The target was large ribosomal subunit protein uL22 from Spirochaetota, possibly represented here by a single domain. The binder was a minibinder of 82 residues.

Target sequence: MEAKKGYKAFAKNLPMSPFKIRPIADNIRRKPYSEAIAILENLPNKGAKFLKKVIQSAAANALNQNNMLDEDSLYIKELMVDGGPIQKRMWPRSRGRADRLLKRSSHISVVVEEIGAGE

Starting binder sequence: MSSLEYYEAVTARMKAALEKNLDALFDLVRELAQDPVFRAYAKKMGGGVSELLGDFLYDPLYGYEFSEEEQAKFDALVEELQ

Modelled complex:
Amino acid sequence: MEAKKGYKAFAKNLPMSPFKIRPIADNIRRKPYSEAIAILENLPNKGAKFLKKVIQSAAANALNQNNMLDEDSLYIKELMVDGGPIQKRMWPRSRGRADRLLKRSSHISVVVEEIGAGE
Amino acid sequence: MSSLEYYEAVTARMKAALEKNLDALFDLVRELAQDPVFRAYAKKMGGGVSELLGDFLYDPLYGYEFSEEEQAKFDALVEELQ
């Protein structure tokens, strides 16, 4: 048996708060790839699109590195959403103190793995 | 209730409150700041209560033009949440 191999992808400095992405990520963590994609495709949220893209990249990396795999054999082993640099501040009004509200960027890290390969 | 369902519910409450007036929105923020369910949700999401409330407020208030009185209310609210 070959050692189990995780296949990775990363997206950095996404223009969305980690607080908006993390609730979506919770719905798909540890799920089979095909199920995760189906869940994300049925969500209207912009964060679902970011997650779908990164997860698809991880799966593409898996297929490129091992052409015996198919997407239906992969699952979301790890999915991390980290806070990135502050992306935006609320804009000033005519006398504004707009810097009291901050919008962070996000980083997404994904590891996909073959279902059952390390069991 | 899933984390996403809760996030969407709070988002909807924020929108509805602002549609009434700014005071209603700020009252909702004060309510959530002390709500044990909201506080537990903030901890689960990996942030502080004030940071999460700020995140919920960012989009509704983006481009909102505060009067002097409204700005003072907002500044006081931010100090209360510290």

The site on the target had two main parts. One was a helical surface running from Phe19 to Asn27, with the loop residues Ser17, Leu43 and Asn45 nearby. The other was an arginine-rich stretch, mostly loop, from Arg89 to the strand residue Arg104. In the starting design, the binder's first and third helices faced the helical surface, its fifth helix faced the arginine-rich stretch, and its fourth helix reached both.

All structures were computed rather than measured, and every effect reported here rests on a prediction of how well the two proteins fit together. Each trial made one edit to the binder and compared the result with the running best, which at first was the starting design.

## Trial 1: Asn21Asp

For this binder, Asn21Asp was predicted to hinder binding. Position 21 lay in a binder loop, and neither the amide of asparagine nor the carboxylate of aspartate made a steady contact with the target. Elsewhere, binder Tyr64 gained a backbone-to-backbone hydrogen bond with target Ala98. These contacts did not explain the loss, and the edit was dropped.

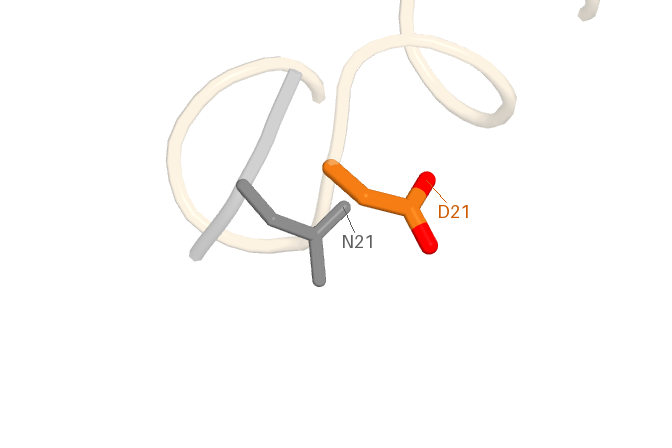
Asn21Asp is shown with the old side chain in gray and the new one in orange; target residues, blue in the close-ups, are too distant to appear here. The close-ups each come from a single predicted structure, whose polar contacts are dashed; the text counts only contacts that most of the models share.

## Trial 2: Ala9Met

Ala9Met yielded a binder that was expected to grip the target about as firmly as the running best. Although binder Tyr7 and Glu8 in the first helix both met the target, Ala9 had no lasting contact with it. The longer, flexible methionine found none either, so its extra hydrophobic surface apparently went unused. Alanine was retained.

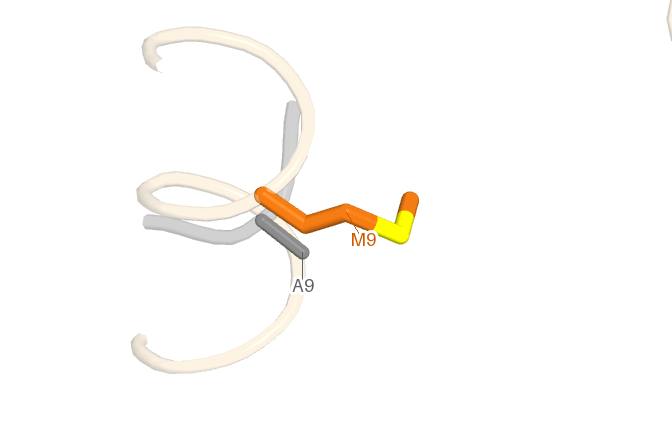
Ala9Met is shown in close-up, with no target residue near enough to be drawn.

## Trial 3: Tyr7Thr

After Tyr7Thr, the predicted affinity for the target was far lower. Tyr7, in the binder's first helix, had rested against target Lys20 and Pro23. An aromatic ring suits such a spot, since it offers a broad face to a proline ring and to the hydrocarbon portion of a lysine.

With threonine, the binder could no longer be placed on the target with confidence, so no new contacts could be assigned. The short, branched side chain probably could not fill the space left by the ring, and it is also less favorable in a helix. The edit was rejected.

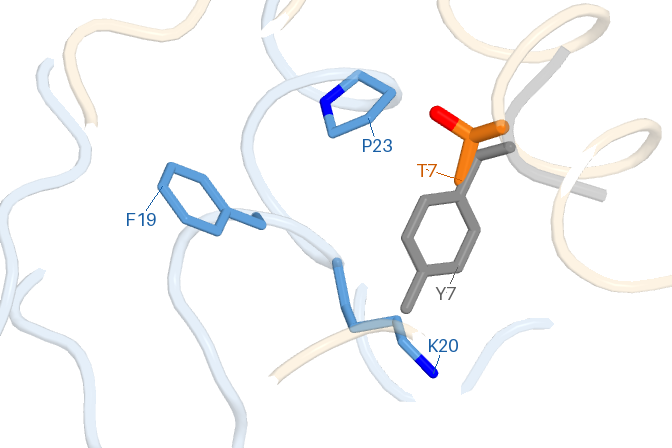
Tyr7Thr is shown beside target Phe19, Lys20 and Pro23.

## Trial 4: Gly48Thr

Set against the running best, the Gly48Thr variant was predicted to bind tighter. Position 48 lay in the loop between the binder's third and fourth helices, and neither residue touched the target consistently, so the contacts offered no explanation. Threonine allows fewer backbone conformations than glycine and may have steadied the neighboring helices, but this remained a conjecture. The variant became the running best.

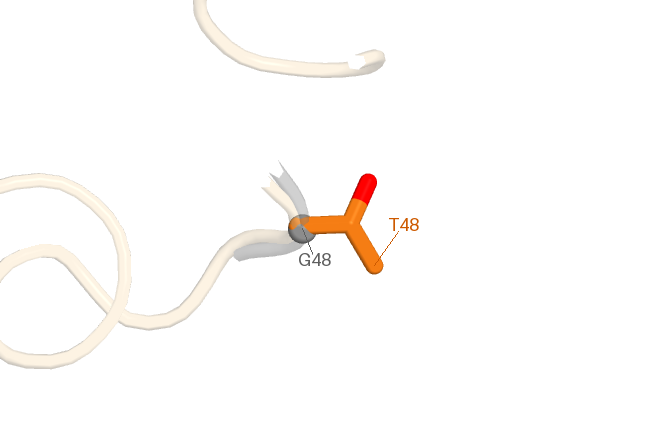
Gly48Thr is shown in close-up, with no target residue within drawing range.

## Trial 5: Phe66Tyr

In the modelled complex, Phe66Tyr was essentially binding-neutral. Phe66, in the loop before the binder's fifth helix, had lain against target Pro92, whereas tyrosine only grazed target Arg95. The edit preserved the aromatic ring and added a hydroxyl group, which formed no steady hydrogen bond with the target. The contact with Pro92 thus appeared dispensable. Phenylalanine stayed in place.

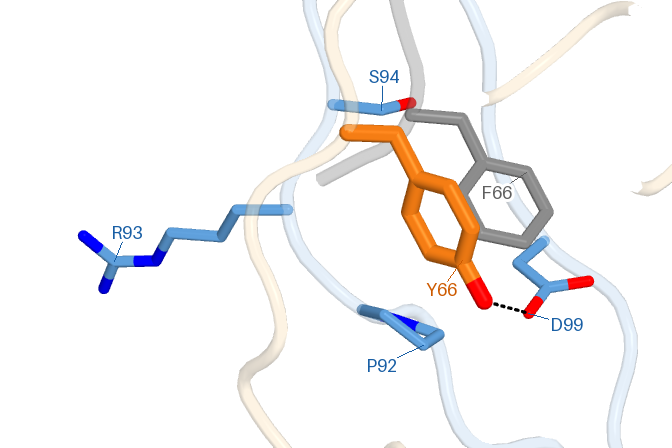
Phe66Tyr is shown with target Pro92, Arg93, Ser94 and Asp99.

## Trial 6: Val78Trp

Val78Trp produced a binder that was predicted to grip the target more firmly than the running best. Val78, in the binder's fifth helix, had met target Arg100 in the starting design but had no steady contact in the running best. Tryptophan lay against both target Arg100 and Leu101, and binder Asp75, about one helical turn away, gained a salt bridge with Arg100.

The large indole ring probably bridged a gap that valine could not. It is well suited to these partners, because its flat face can accommodate an arginine side chain while also covering a hydrophobic leucine. The edit was carried forward, and the running best now held Thr48 and Trp78.

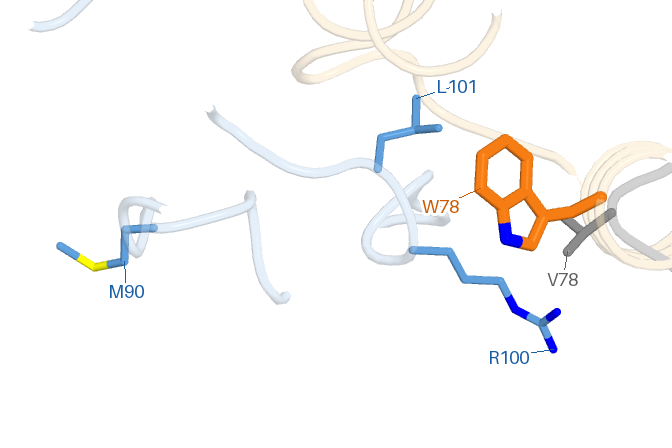
Val78Trp is shown with target Met90, Arg100 and Leu101.

## Trial 7: Pro60Tyr

After Pro60Tyr, the computed affinity was about the same. Pro60 sat in the binder's fourth helix, next to Asp59, but had no stable contact with the target itself. Tyrosine made none either. Exchanging a rigid proline for a large aromatic residue was a substantial chemical change, yet the new ring apparently had no partner within reach. The edit was not kept.

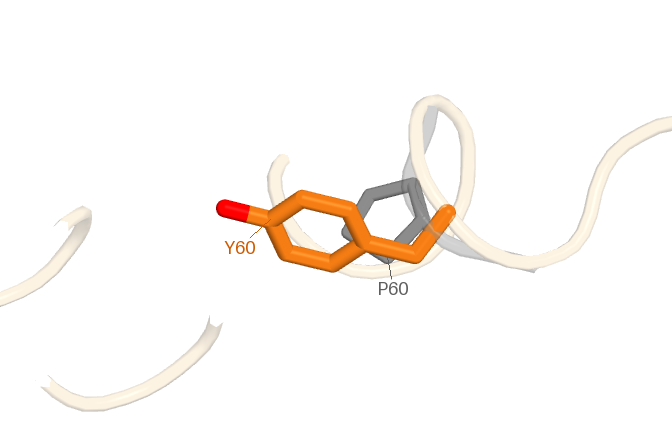
Pro60Tyr is shown in close-up, with no target residue close enough to appear.

## Trial 8: Ser2Thr

The Ser2Thr variant and the running best were predicted to bind about equally. Ser2, just ahead of the binder's first helix, only brushed target Asn27, and threonine did the same. Both residues are small and carry a hydroxyl group, and the added methyl group seemed to matter little at this edge of the interface. Serine was retained.

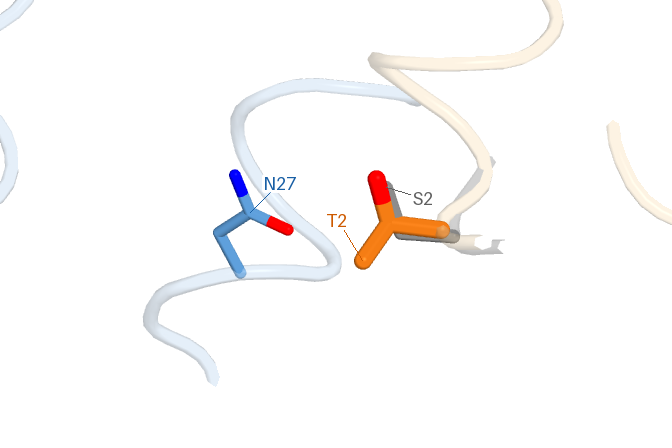
Ser2Thr is shown next to target Asn27.

## Trial 9: Met1Pro

For this binder, Met1Pro was predicted to neither help nor hinder binding appreciably. The first residue of the binder formed no persistent contact with the target as either methionine or proline. Chain ends are often mobile, and restricting this one presumably did little to the helix that followed. The running best was unchanged.

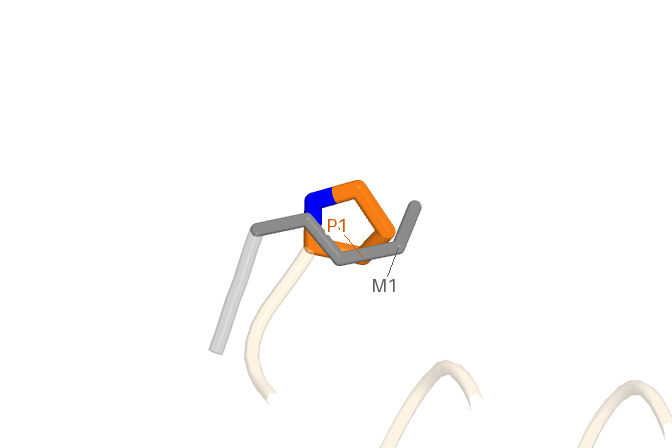
Met1Pro is shown in close-up, with no target residue near enough to be included.

## Trial 10: Ala9Met

Ala9Met, now made in the binder carrying Thr48 and Trp78, gave a modelled grip about as firm as that of the running best. As before, neither alanine nor methionine at this position in the first helix engaged the target. The agreement between the two backgrounds suggested that side-chain length mattered little here, and the edit was again set aside.

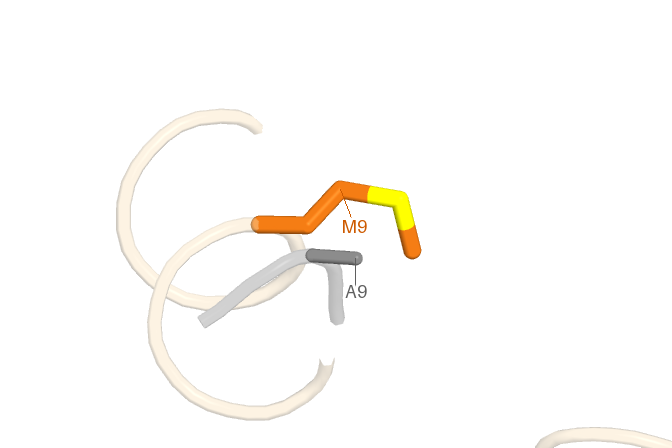
Ala9Met is shown in close-up, again without any target residue in drawing range.

## Trial 11: Ala76Glu

After Ala76Glu, the expected affinity was essentially unchanged. Position 76 lay in the binder's fifth helix, where Asp75 and Glu79 formed salt bridges with target Arg100. Neither alanine nor glutamate at 76, however, made a steady contact with the target. A negative charge might seem a natural match for so basic a site, but it evidently offered little without a partner to pair with. Alanine remained.

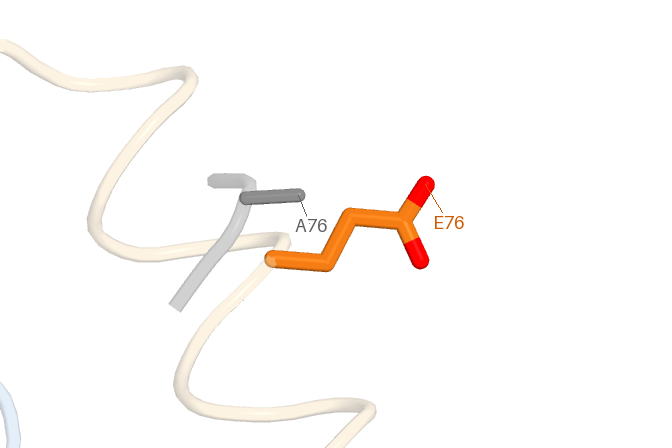
Ala76Glu is shown in close-up, with no target residue sufficiently near to be drawn.

## Trial 12: Leu61Phe

Compared with the running best, the Leu61Phe variant was predicted to bind about the same. Leu61, in the binder's fourth helix, had nestled against target Ala98 and Leu101. Phenylalanine preserved the contact with Leu101 but lost that with Ala98. Either hydrophobic side chain could apparently cover the target leucine well enough, and the larger ring brought no advantage. The edit was not adopted.

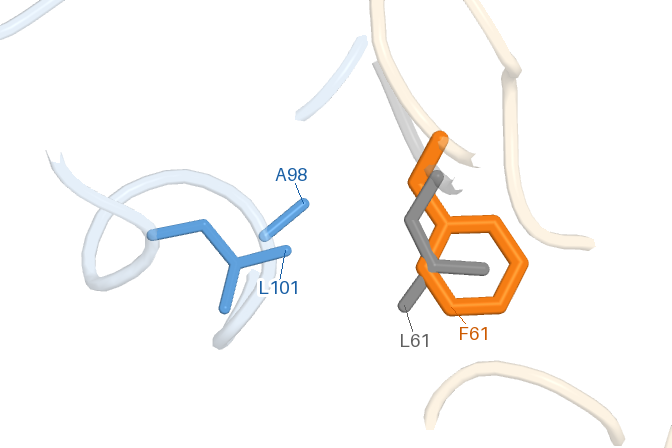
Leu61Phe is shown with target Ala98 and Leu101.

## Trial 13: Tyr58Asp

For this binder, Tyr58Asp was predicted to hinder binding. Tyr58 projected from the fourth helix and lay against target Arg89, Trp91, Leu101, Leu102 and Lys103, a mixture of hydrophobic and long basic side chains that suits an aromatic ring. Aspartate exchanged this packing for a salt bridge with target Arg104.

The binder also shifted on the target. Its Asp55 gained a hydrogen bond involving the backbone at target Lys20, but its Asp59 lost the salt bridge to that lysine. Binder Leu4 lost contact with target Ile24, as did binder Tyr62 with target Trp91. The new polar interactions apparently could not replace a broad ring that had helped to seat the binder, and the edit was rejected.

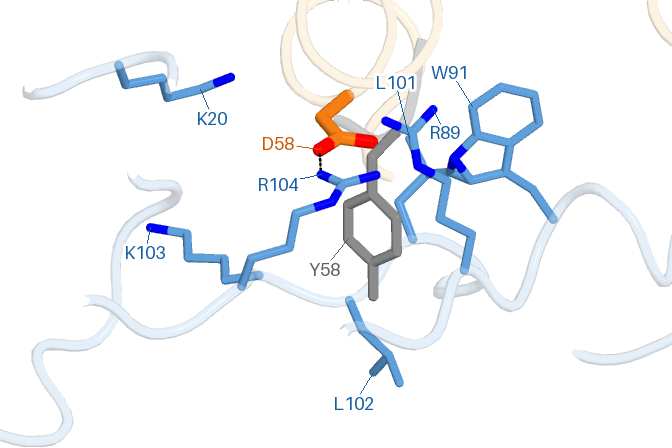
Tyr58Asp is shown with target Lys20, Arg89, Trp91 and Leu101 through Arg104.

## Trial 14: Leu57Arg

Leu57Arg yielded a binder that was expected to grip the target far less firmly than the running best. Leu57, in the fourth helix, had made only glancing contact with target Leu101, and arginine made no steady contact at all. The binder moved, and although its Asp59 gained packing against target Lys20, contacts were lost between binder Tyr58 and target Lys103, binder Phe74 and target Leu101, and binder Trp78 and target Arg100.

The loss of a marginal contact seemed too small to account for so large an effect. Leucine may have supported the surrounding aromatic residues from within the binder, and a positive charge may also have been unwelcome near the basic target loop. Leucine was retained.

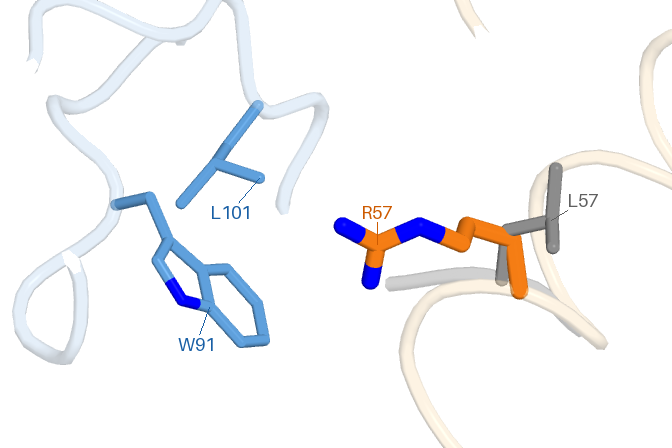
Leu57Arg is shown with target Trp91 and Leu101.

## Trial 15: Phe66Leu

After Phe66Leu, the predicted affinity was about the same. In the current running best, the binder's loop residue Phe66 lay along target Gly96, Arg97 and Ala98, while the smaller leucine had no steady contact. Together with the tyrosine variant, this suggested that packing at position 66 contributed little, perhaps because one loop was resting loosely on another. The edit was not carried forward.

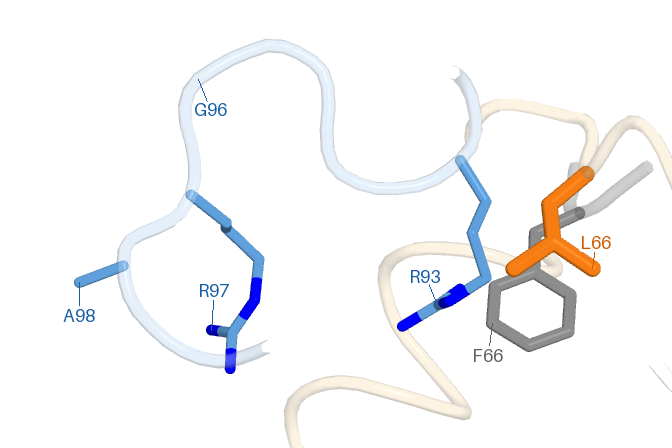
Phe66Leu is shown with target Arg93, Gly96, Arg97 and Ala98.

## Trial 16: Tyr64Arg

The Tyr64Arg variant was computed to bind about as tightly as the running best. Tyr64, in the same binder loop, had just skimmed target Gly96, and arginine made a similarly faint contact with target Trp91. Binder Tyr58 gained packing against target Met90, while binder Tyr62 lost its packing against Trp91. Arginine was tolerated here, unlike at position 57, probably because this loop position was peripheral. Tyrosine stayed.

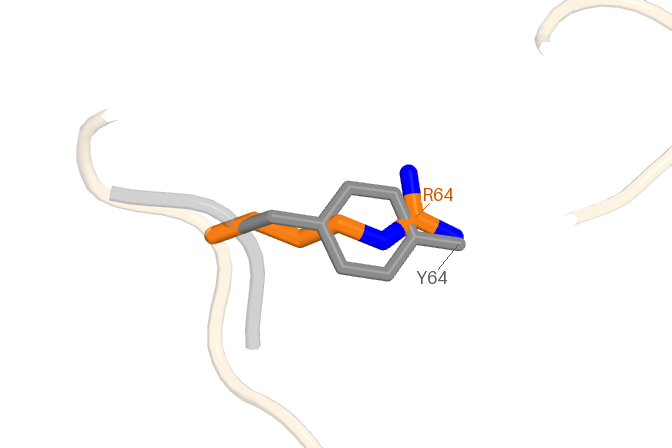
Tyr64Arg is shown with the old binder superimposed on the new pose and no target residue close enough to be drawn.

## Trial 17: Tyr64Phe

For this binder, Tyr64Phe was predicted to be roughly binding-neutral. Without the hydroxyl group, the side chain lost its faint contact with target Gly96 and found no other steady partner. Binder Tyr62 again parted from target Trp91, and binder Asp75 lost its salt bridge with target Arg100. Neither interaction therefore seemed essential, which hinted that the earlier gain from Val78Trp owed more to the indole ring than to the accompanying salt bridge. The edit was not kept.

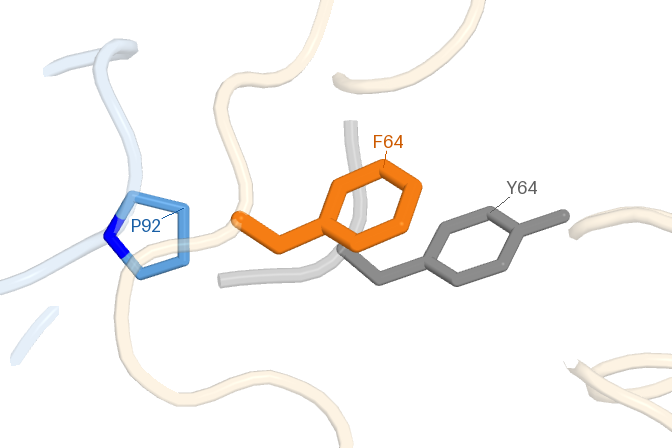
Tyr64Phe is shown near target Pro92.

## The final design and its interface

The best design overall carried Gly48Thr and Val78Trp. It was predicted to bind far better than the starting design, and its interface was modelled with confidence.

Final binder sequence: MSSLEYYEAVTARMKAALEKNLDALFDLVRELAQDPVFRAYAKKMGGTVSELLGDFLYDPLYGYEFSEEEQAKFDALWEELQ

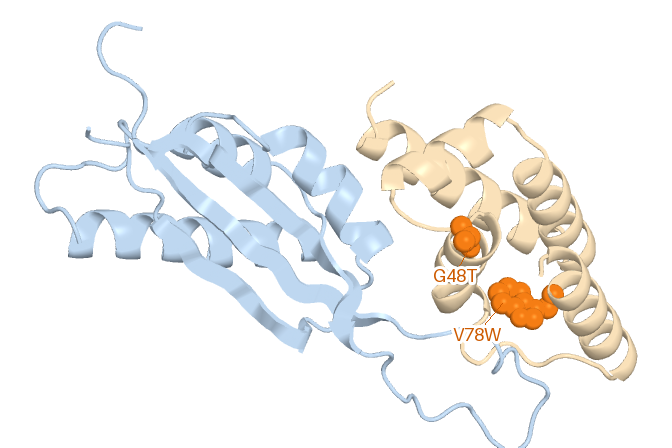
The final complex is shown with the target in pale blue, the binder in pale orange and the side chains that differ from the start as orange spheres.

The predictions favored large aromatic side chains at the binder positions that appeared to carry the interface: Tyr7 against target Lys20 and Pro23, Tyr58 among the target residues around Trp91 and Leu101, and Trp78 against target Arg100 and Leu101. Near target Leu101, they also favored leucine over arginine at binder position 57 and accepted leucine or phenylalanine at 61. Threonine was preferred to glycine at 48, for reasons the contacts did not reveal.

Other binder residues completed the modelled interface, although no edit tested them. Leu4, Met45, Leu52 and Phe74 supplied hydrophobic packing, and Ser3 and Glu8 formed hydrogen bonds with target Asp26 and Asn45, respectively. Acidic residues paired with the target's basic ones: Asp55 with Arg104, Asp59 with Lys20, Glu65 with Arg95, and Asp75 and Glu79 with Arg100.

The predictions argued against replacing the rings at binder positions 7 and 58 with short polar side chains, placing arginine at 57, or introducing aspartate at 21. They were largely indifferent to the edits tried at 1, 2, 9, 60, 64, 66 and 76. Despite the target's many positive charges, none of the added acidic residues improved predicted binding, and the favored design combined its salt bridges with broad aromatic and hydrophobic packing around target Pro23 and Leu101.